# Shaping a nanobody against a Treponema nucleotidyltransferase domain

The target is a polymerase beta nucleotidyltransferase domain-containing protein from Treponema.

Target sequence: MMAFGLTLKQEKIINEIFSKYSQIKKVVVYGSRAKGNFQEGSDIDLTIIEEEIPSSVLLELVNDFDDSLLPIKVDISIFSKLTNQDLIDHIKRVGQVFYQK

Starting nanobody, numbered sequentially: EVQLVESGGGVVQPGGSLRLSCAASGFTLSDYAMYWYRQAAGIERELIAAIYIAGKTEYVDSVKGRFTISRDNSENTMYLQMNSLRAEDTGLYYCAKQTEIDVKNIGDLIWGQGTLVTVSS

Computed backbone of the complex, before any changes:
């Protein structure tokens, strides 16, 4: 039910892209869209919770977002591969489930 | 320890108003997105209102314009102002806080005990 500032169409596009990959089961939103201080054109910051995502899957996912009609940038990472402790702590505190298979 | 305690529920006639409170302890309420859920008999809990860390609010369509979520950071308390109440608003109302993200407990919520709202003529 939380929209994170996305339209229904934008939310549907993003969810459909994630649903193509059986390896991806849970994705967390963080940053301004999780905190609620986003603007309409703000990036959406997403991190995949599953640890063993093949690099080929990640590349295909990024290409799918780049090829989409979304008017906003989608920033994708894998949570377990993040090394910046301040970012990790931010995600832990403010992150919200965005997608769950 | 983190605790959420709801209060303010009661019996009210259609068209009436109630204000629910959610007193938080063990954490700073404004550091987290906070939620109101409700549960009617025989139905799963449903999210009805949310307040983001930055103070922006969201509502489901069925309560938009009638319900207002707010918080008082000095009292560490969240509120749900419910106006123009209808029979279908009857249910158990919970406040909730998301646990911090961890590989093991992603998406888990911490709940209060709930407060009962009954709308009947």
């Amino acid at each position: 039910m939380m929209a994170f500032g996305l339209t229904l169409k934008q939310e549907k596009i993003i969810n459909e892209i994630f649903s193509k990959y059986s390896q991806i089961k849970k994705v967390v939103v963080y940053g301004s869209r999780a905190k609620g201080n986003f603007q309409e054109g703000s990036d959406i910051d997403l991190t995949i919770i599953e640890e063993e995502i093949p690099s080929s899957v990640l590349l295909e996912l990024v290409n799918d977002f780049d090829d989409s009609l979304l008017p906003i940038k989608v920033d994708i990472s894998i949570f377990s591969k993040l090394t910046n402790q301040d970012l990790i702590d931010h995600i832990k505190r403010v992150g919200q489930v965005f997608y769950q298979k | 320890e983190v605790q959420l305690v709801e209060s303010g529920g009661g019996v009210v006639q259609p068209g009436g108003s109630l204000r629910l409170s959610c007193a938080a302890s063990g954490f700073t309420l404004s550091d987290y997105a906070m939620y109101w859920y409700r549960q009617a008999a025989g139905i799963e809990r449903e999210l009805i209102a949310a307040i983001y860390i930055a103070g922006k609010t969201e509502y489901v369509d069925s309560v938009k314009g009638r319900f207002t979520i707010s918080r008082d950071n000095s009292e560490n308390t969240m509120y749900l102002q419910m106006n123009s109440l209808r029979a279908e608003d009857t249910g158990l109302y919970y406040c909730a806080k998301q646990t911090e993200i961890d590989v093991k407990n992603i998406g888990d919520l911490i709940w209060g005990q709930g407060t009962l709202v009954t709308v009947s003529s």

All structures and outcomes here are computed predictions of the interface, not measurements.

## CDR2 and CDR3 contacts

Consider Y52W. Does it raise, lower or preserve binding?

Result: It sharply lowers predicted binding. The binder's Tyr52, in CDR2, nestles among target Met2, Phe4, Ala34, Lys35, Gly36 and Phe38, and hydrogen-bonds to Phe4's backbone. The mutant cannot be placed reliably, perhaps because tryptophan's double ring fits poorly here.

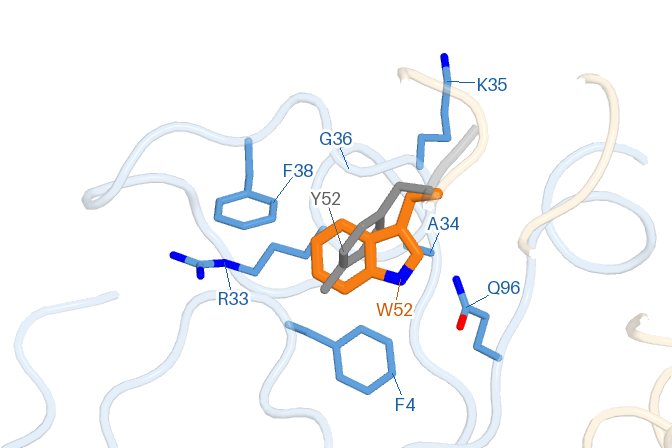
Y52W, with the old side chain gray, the new one orange, and target residues, including Phe4 and Lys35, blue. Only one of the repeated predictions is pictured each time, with dashes for its possible hydrogen bonds; only those that persist from model to model count as bonds in the text.

What does E58D do to the interaction?

Result: It is predicted to loosen it greatly. In CDR2, Glu58 touches target Met2 and Ala3 and hydrogen-bonds to Ala3's backbone. Aspartate keeps the charge but gives no dependable complex, suggesting that reach matters.

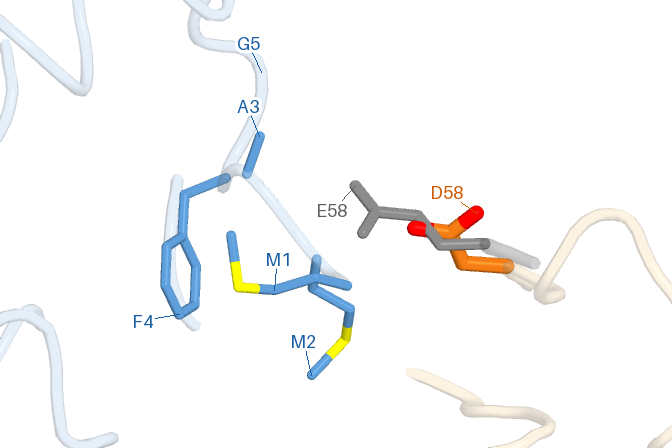
E58D beside target Met2 and Ala3.

Would I101W hurt how the binder sticks?

Result: Yes, it's predicted to hurt badly. Ile101, in CDR3, has no consistent contact in the starting design. Tryptophan meets target Val28, Ile49, Phe79, Ile91, Lys92 and Gly95, while binder Ala54 loses touch with target Gly36. The bulky ring may gain its contacts by shifting the whole binder.

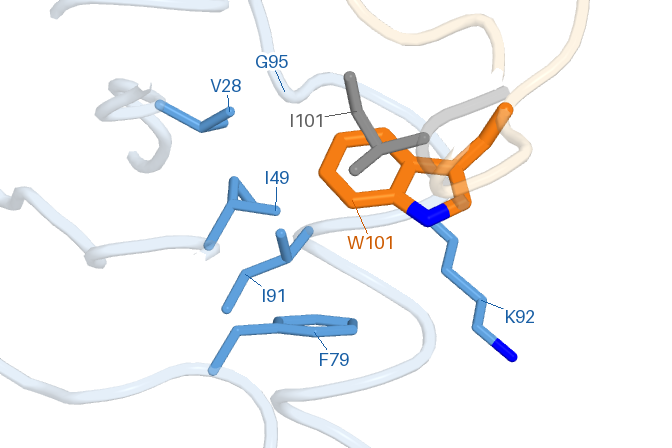
I101W among target Val28, Phe79 and Lys92.

What is the expected outcome of I53R?

Result: Probably much weaker binding. In CDR2, Ile53 rests against target Lys35 and Val94 and makes a backbone-to-backbone hydrogen bond with Lys35. Arginine leaves the binder's position uncertain, possibly because it brings positive charge beside that lysine.

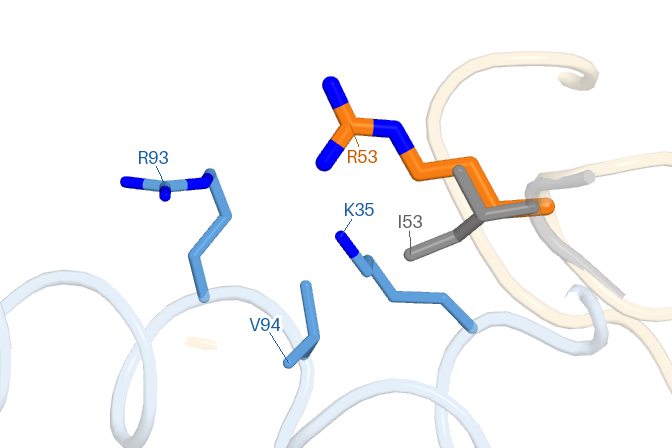
I53R near target Lys35, Arg93 and Val94.

Is it true that K56M leaves binding unaffected?

Result: No, predicted binding drops steeply. Lys56, in CDR2, lies against target Phe38. Methionine could offer similar nonpolar contact, yet no convincing complex emerges, so lysine's charged tip may matter too.

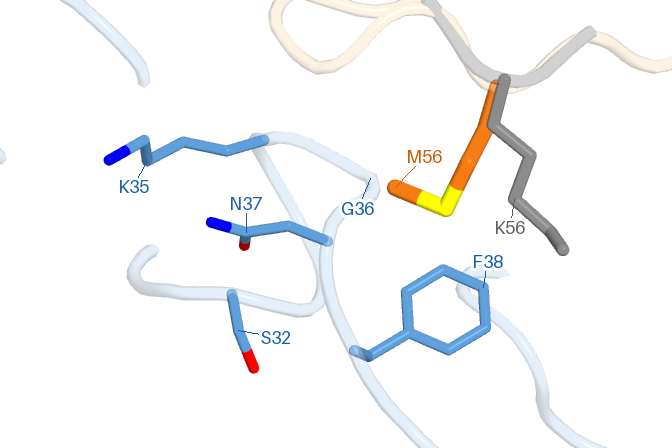
K56M laid onto the earlier design's pose, near target Asn37 and Phe38.

Consider Y52V. Does binding rise, fall or hold?

Result: Predicted binding falls a long way, and no reliable placement emerges. Valine probably cannot span the surface that binder Tyr52 covers, from target Met2 to Gly36, and it has no hydroxyl for target Phe4's backbone.

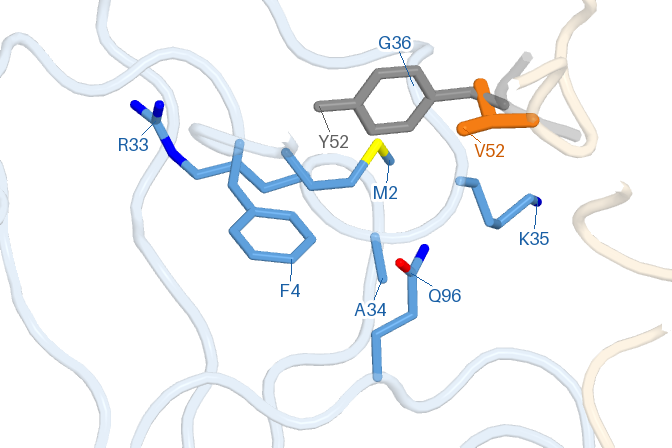
Y52V facing target Met2, Phe4 and Gly36.

What does Q98D do to the interaction?

Result: It should loosen it severely. In CDR3, Gln98 hydrogen-bonds to the backbone of target Gly95. Aspartate is shorter and lacks the amide's hydrogen-bond donor, which may explain why the modelled complex becomes uncertain.

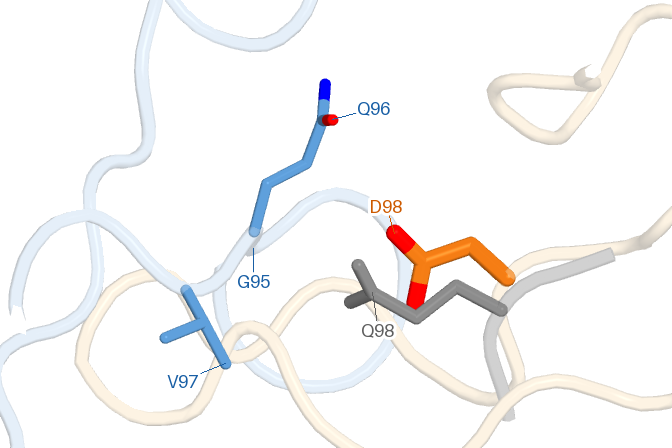
Q98D laid onto the earlier design's pose, beside target Gly95, Gln96 and Val97.

Would I53P hurt the binder's grip?

Result: Yes, it's predicted to hurt greatly, leaving no clear binding arrangement. Proline restricts the backbone and removes its amide hydrogen, so it plausibly disrupts the backbone pairing between binder Ile53 and target Lys35.

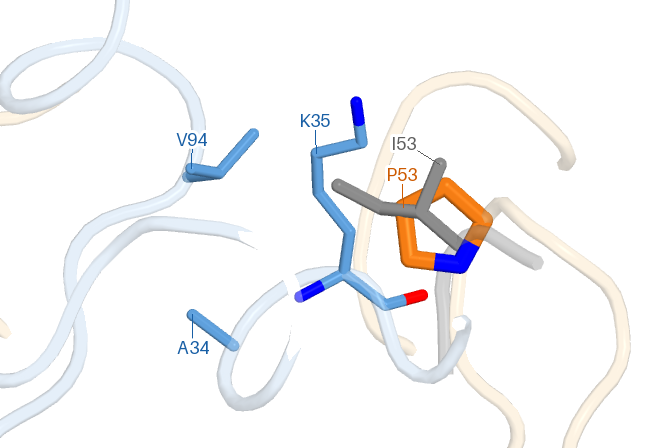
I53P next to target Ala34, Lys35 and Val94.

What outcome should we expect from K56G?

Result: Probably greatly diminished binding. Glycine removes the side chain that meets target Phe38 and may loosen the loop; as with methionine, the complex cannot be modelled with confidence. The starting sequence remains the working design.

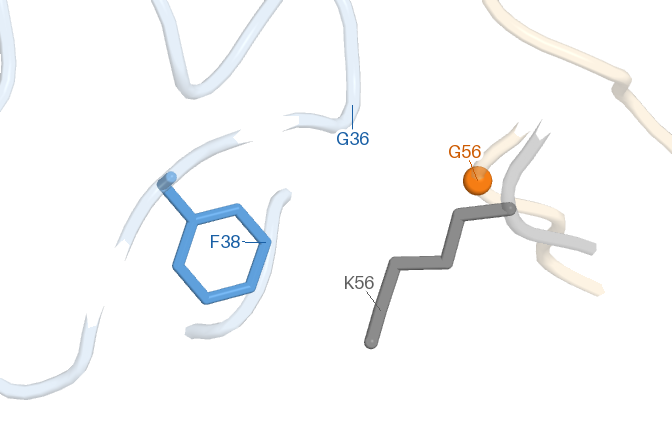
K56G near target Gly36 and Phe38.

## CDR1 opposite target Gln96 and Arg93

Is it true that A33T leaves binding unaffected?

Result: No, predicted binding rises. Binder Ala33 only grazes target Gln96. Threonine contacts target Met2 and Gln96 and hydrogen-bonds to the latter, so a small polar group seems to suit this gap. A33T joins the working design.

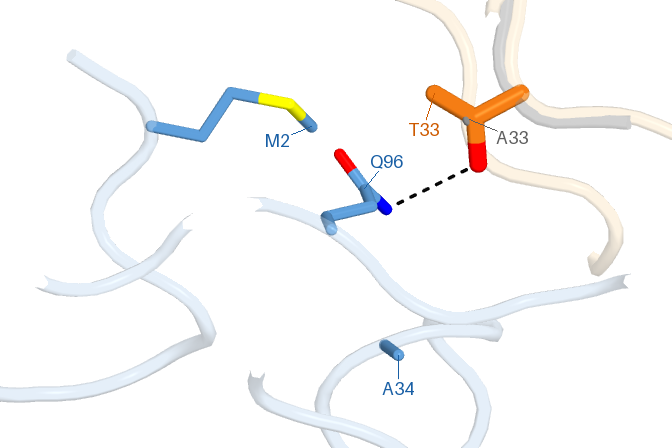
A33T beside target Met2, Ala34 and Gln96.

Consider D31R. Does it raise, lower or preserve binding?

Result: It raises predicted binding. Binder Asp31 scarcely reaches target Arg93, whereas Arg31 hydrogen-bonds to it through its own backbone. That bond may outweigh the cost of bringing two positive charges together. The working design now carries A33T and D31R.

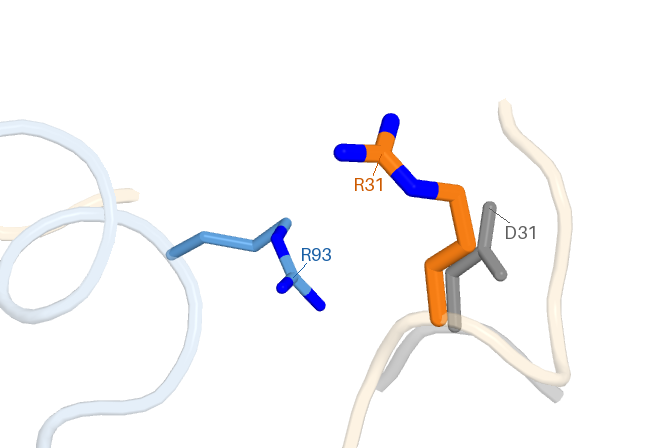
D31R opposite target Arg93.

What does R31L do to the interaction?

Result: It is expected to loosen it considerably. Leucine only brushes target Arg93, and the backbone hydrogen bond disappears. The side chain may influence how the binder's backbone sits, though the contacts don't show how.

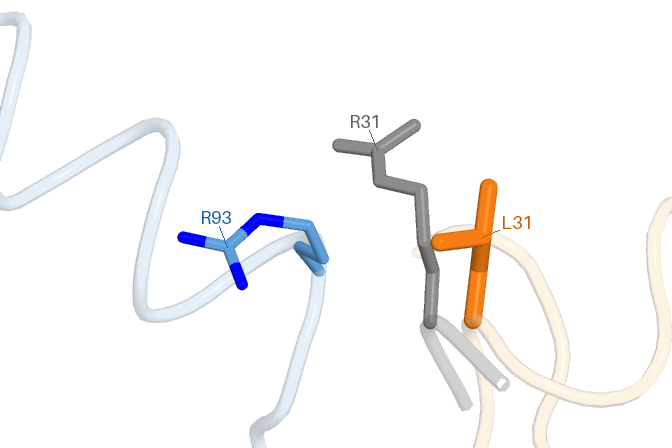
R31L opposite target Arg93.

## CDR3 near target Ile49 and Phe79

Would I106V hurt how the binder sticks?

Result: No, it's predicted to help. Like binder Ile106, valine touches target Lys26 and Ile49 and hydrogen-bonds to Lys26 through its backbone. Elsewhere, binder Val103 gains contact with target Phe79, while binder Tyr52 and Gln98 lose packing against target Phe38 and Gln96, respectively. The smaller residue may let CDR3 settle differently. I106V enters the working design.

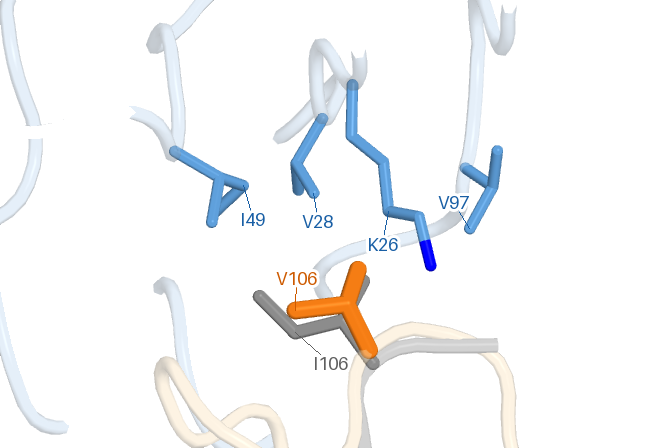
I106V among target Lys26, Val28 and Ile49.

What is the expected outcome of V103P?

Result: Probably about the same binding. Valine and proline both lean on target Phe79, suggesting that either compact nonpolar residue serves. The working design keeps Val103.

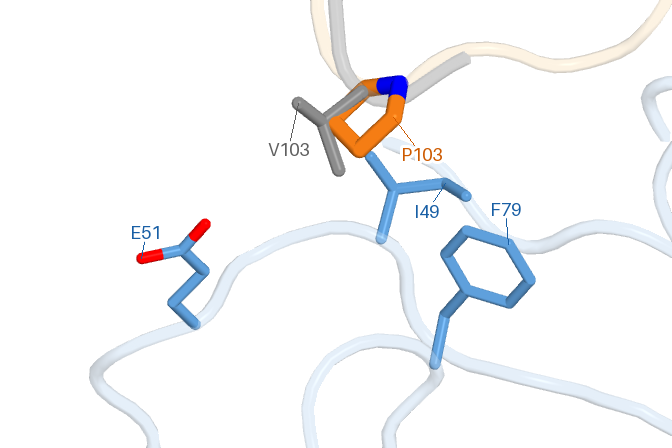
V103P near target Ile49, Glu51 and Phe79.

## CDR1 and CDR2 around target Met2 and Arg93

Is it true that Y35W leaves binding unaffected?

Result: Yes, predicted binding is essentially unaffected. In CDR1, Tyr35 contacts target Met2 and hydrogen-bonds to target Gln96. Tryptophan keeps only the Met2 contact, and its broader ring may offset the lost bond. The working design retains Tyr35.

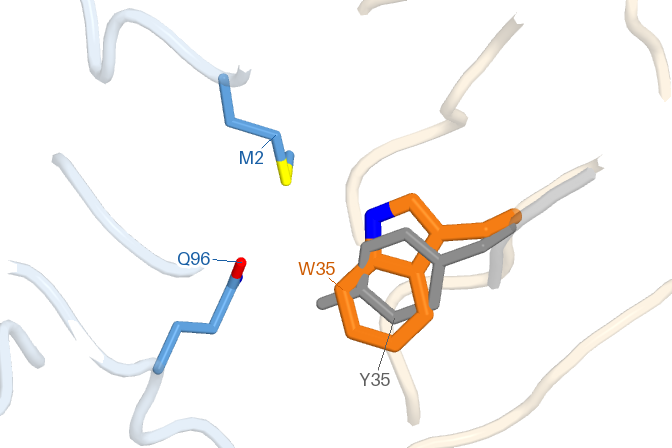
Y35W beside target Met2 and Gln96.

Consider R31W. Does binding rise, fall or hold?

Result: Predicted binding falls sharply. Binder Arg31 lies against target Arg93 and makes its backbone hydrogen bond, whereas the mutant has no trustworthy placement. Together with leucine, this suggests that hydrophobic side chains suit the position poorly.

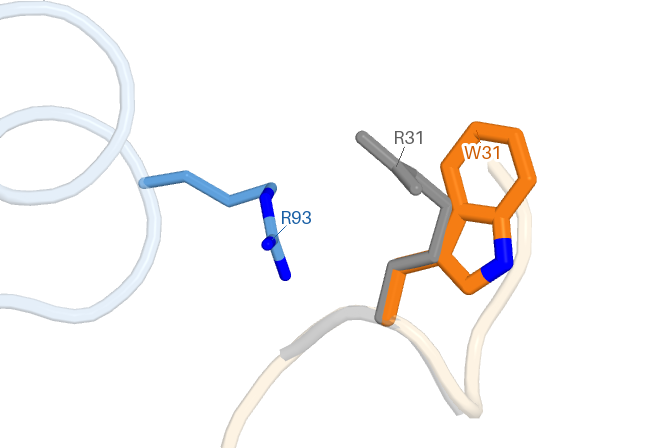
R31W laid onto the earlier design's pose, opposite target Arg93.

What does Y52F do to the interaction?

Result: It is predicted to loosen it greatly. Phenylalanine preserves the ring's contacts but loses the hydrogen bond to target Phe4's backbone. Binder Glu58 also loses its contact with target Met2 and its bond to target Ala3. Tyrosine's hydroxyl, absent from all three replacements, appears to anchor this region.

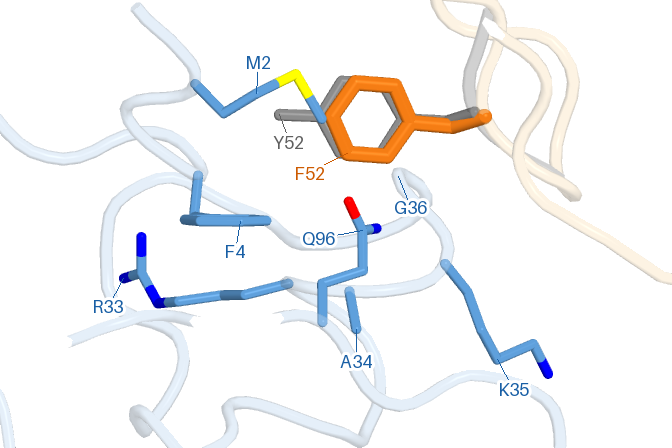
Y52F facing target Met2, Phe4 and Lys35.

## What this target wants from a binder

The best design of the series combines D31R, A33T and I106V. Its interface is modelled with confidence, and its predicted binding is far better than the starting nanobody's.

Final sequence: EVQLVESGGGVVQPGGSLRLSCAASGFTLSRYTMYWYRQAAGIERELIAAIYIAGKTEYVDSVKGRFTISRDNSENTMYLQMNSLRAEDTGLYYCAKQTEIDVKNVGDLIWGQGTLVTVSS

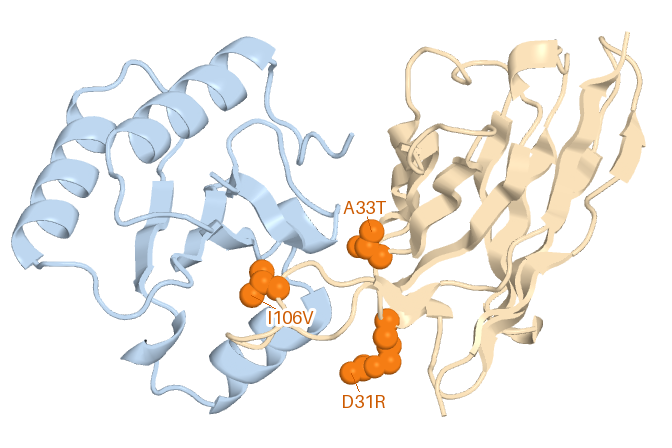
The whole final complex, with the target pale blue, the binder pale orange, and side chains that differ from the start as orange spheres.

In CDR2, the predictions favor Tyr52, with both ring and hydroxyl, and Glu58, long enough to reach the target's N-terminal backbone. They also favor nonpolar Ile53, its backbone paired with target Lys35, and Lys56 against target Phe38.

In CDR1, they favor small, polar Thr33 bonding to target Gln96, and Arg31 beside target Arg93 despite the shared charge. Position 35 accepts tyrosine or tryptophan against target Met2. In CDR3, they favor Gln98's amide for target Gly95's backbone, along with modest nonpolar residues: isoleucine at 101, valine or proline at 103, and valine at 106.

The predictions argue against replacing binder Tyr52 or Lys56, shortening positions 58 or 98 to aspartate, and placing arginine or proline at 53. They also disfavor leucine or tryptophan at 31, and tryptophan at 101, where extra contacts come with much weaker predicted binding.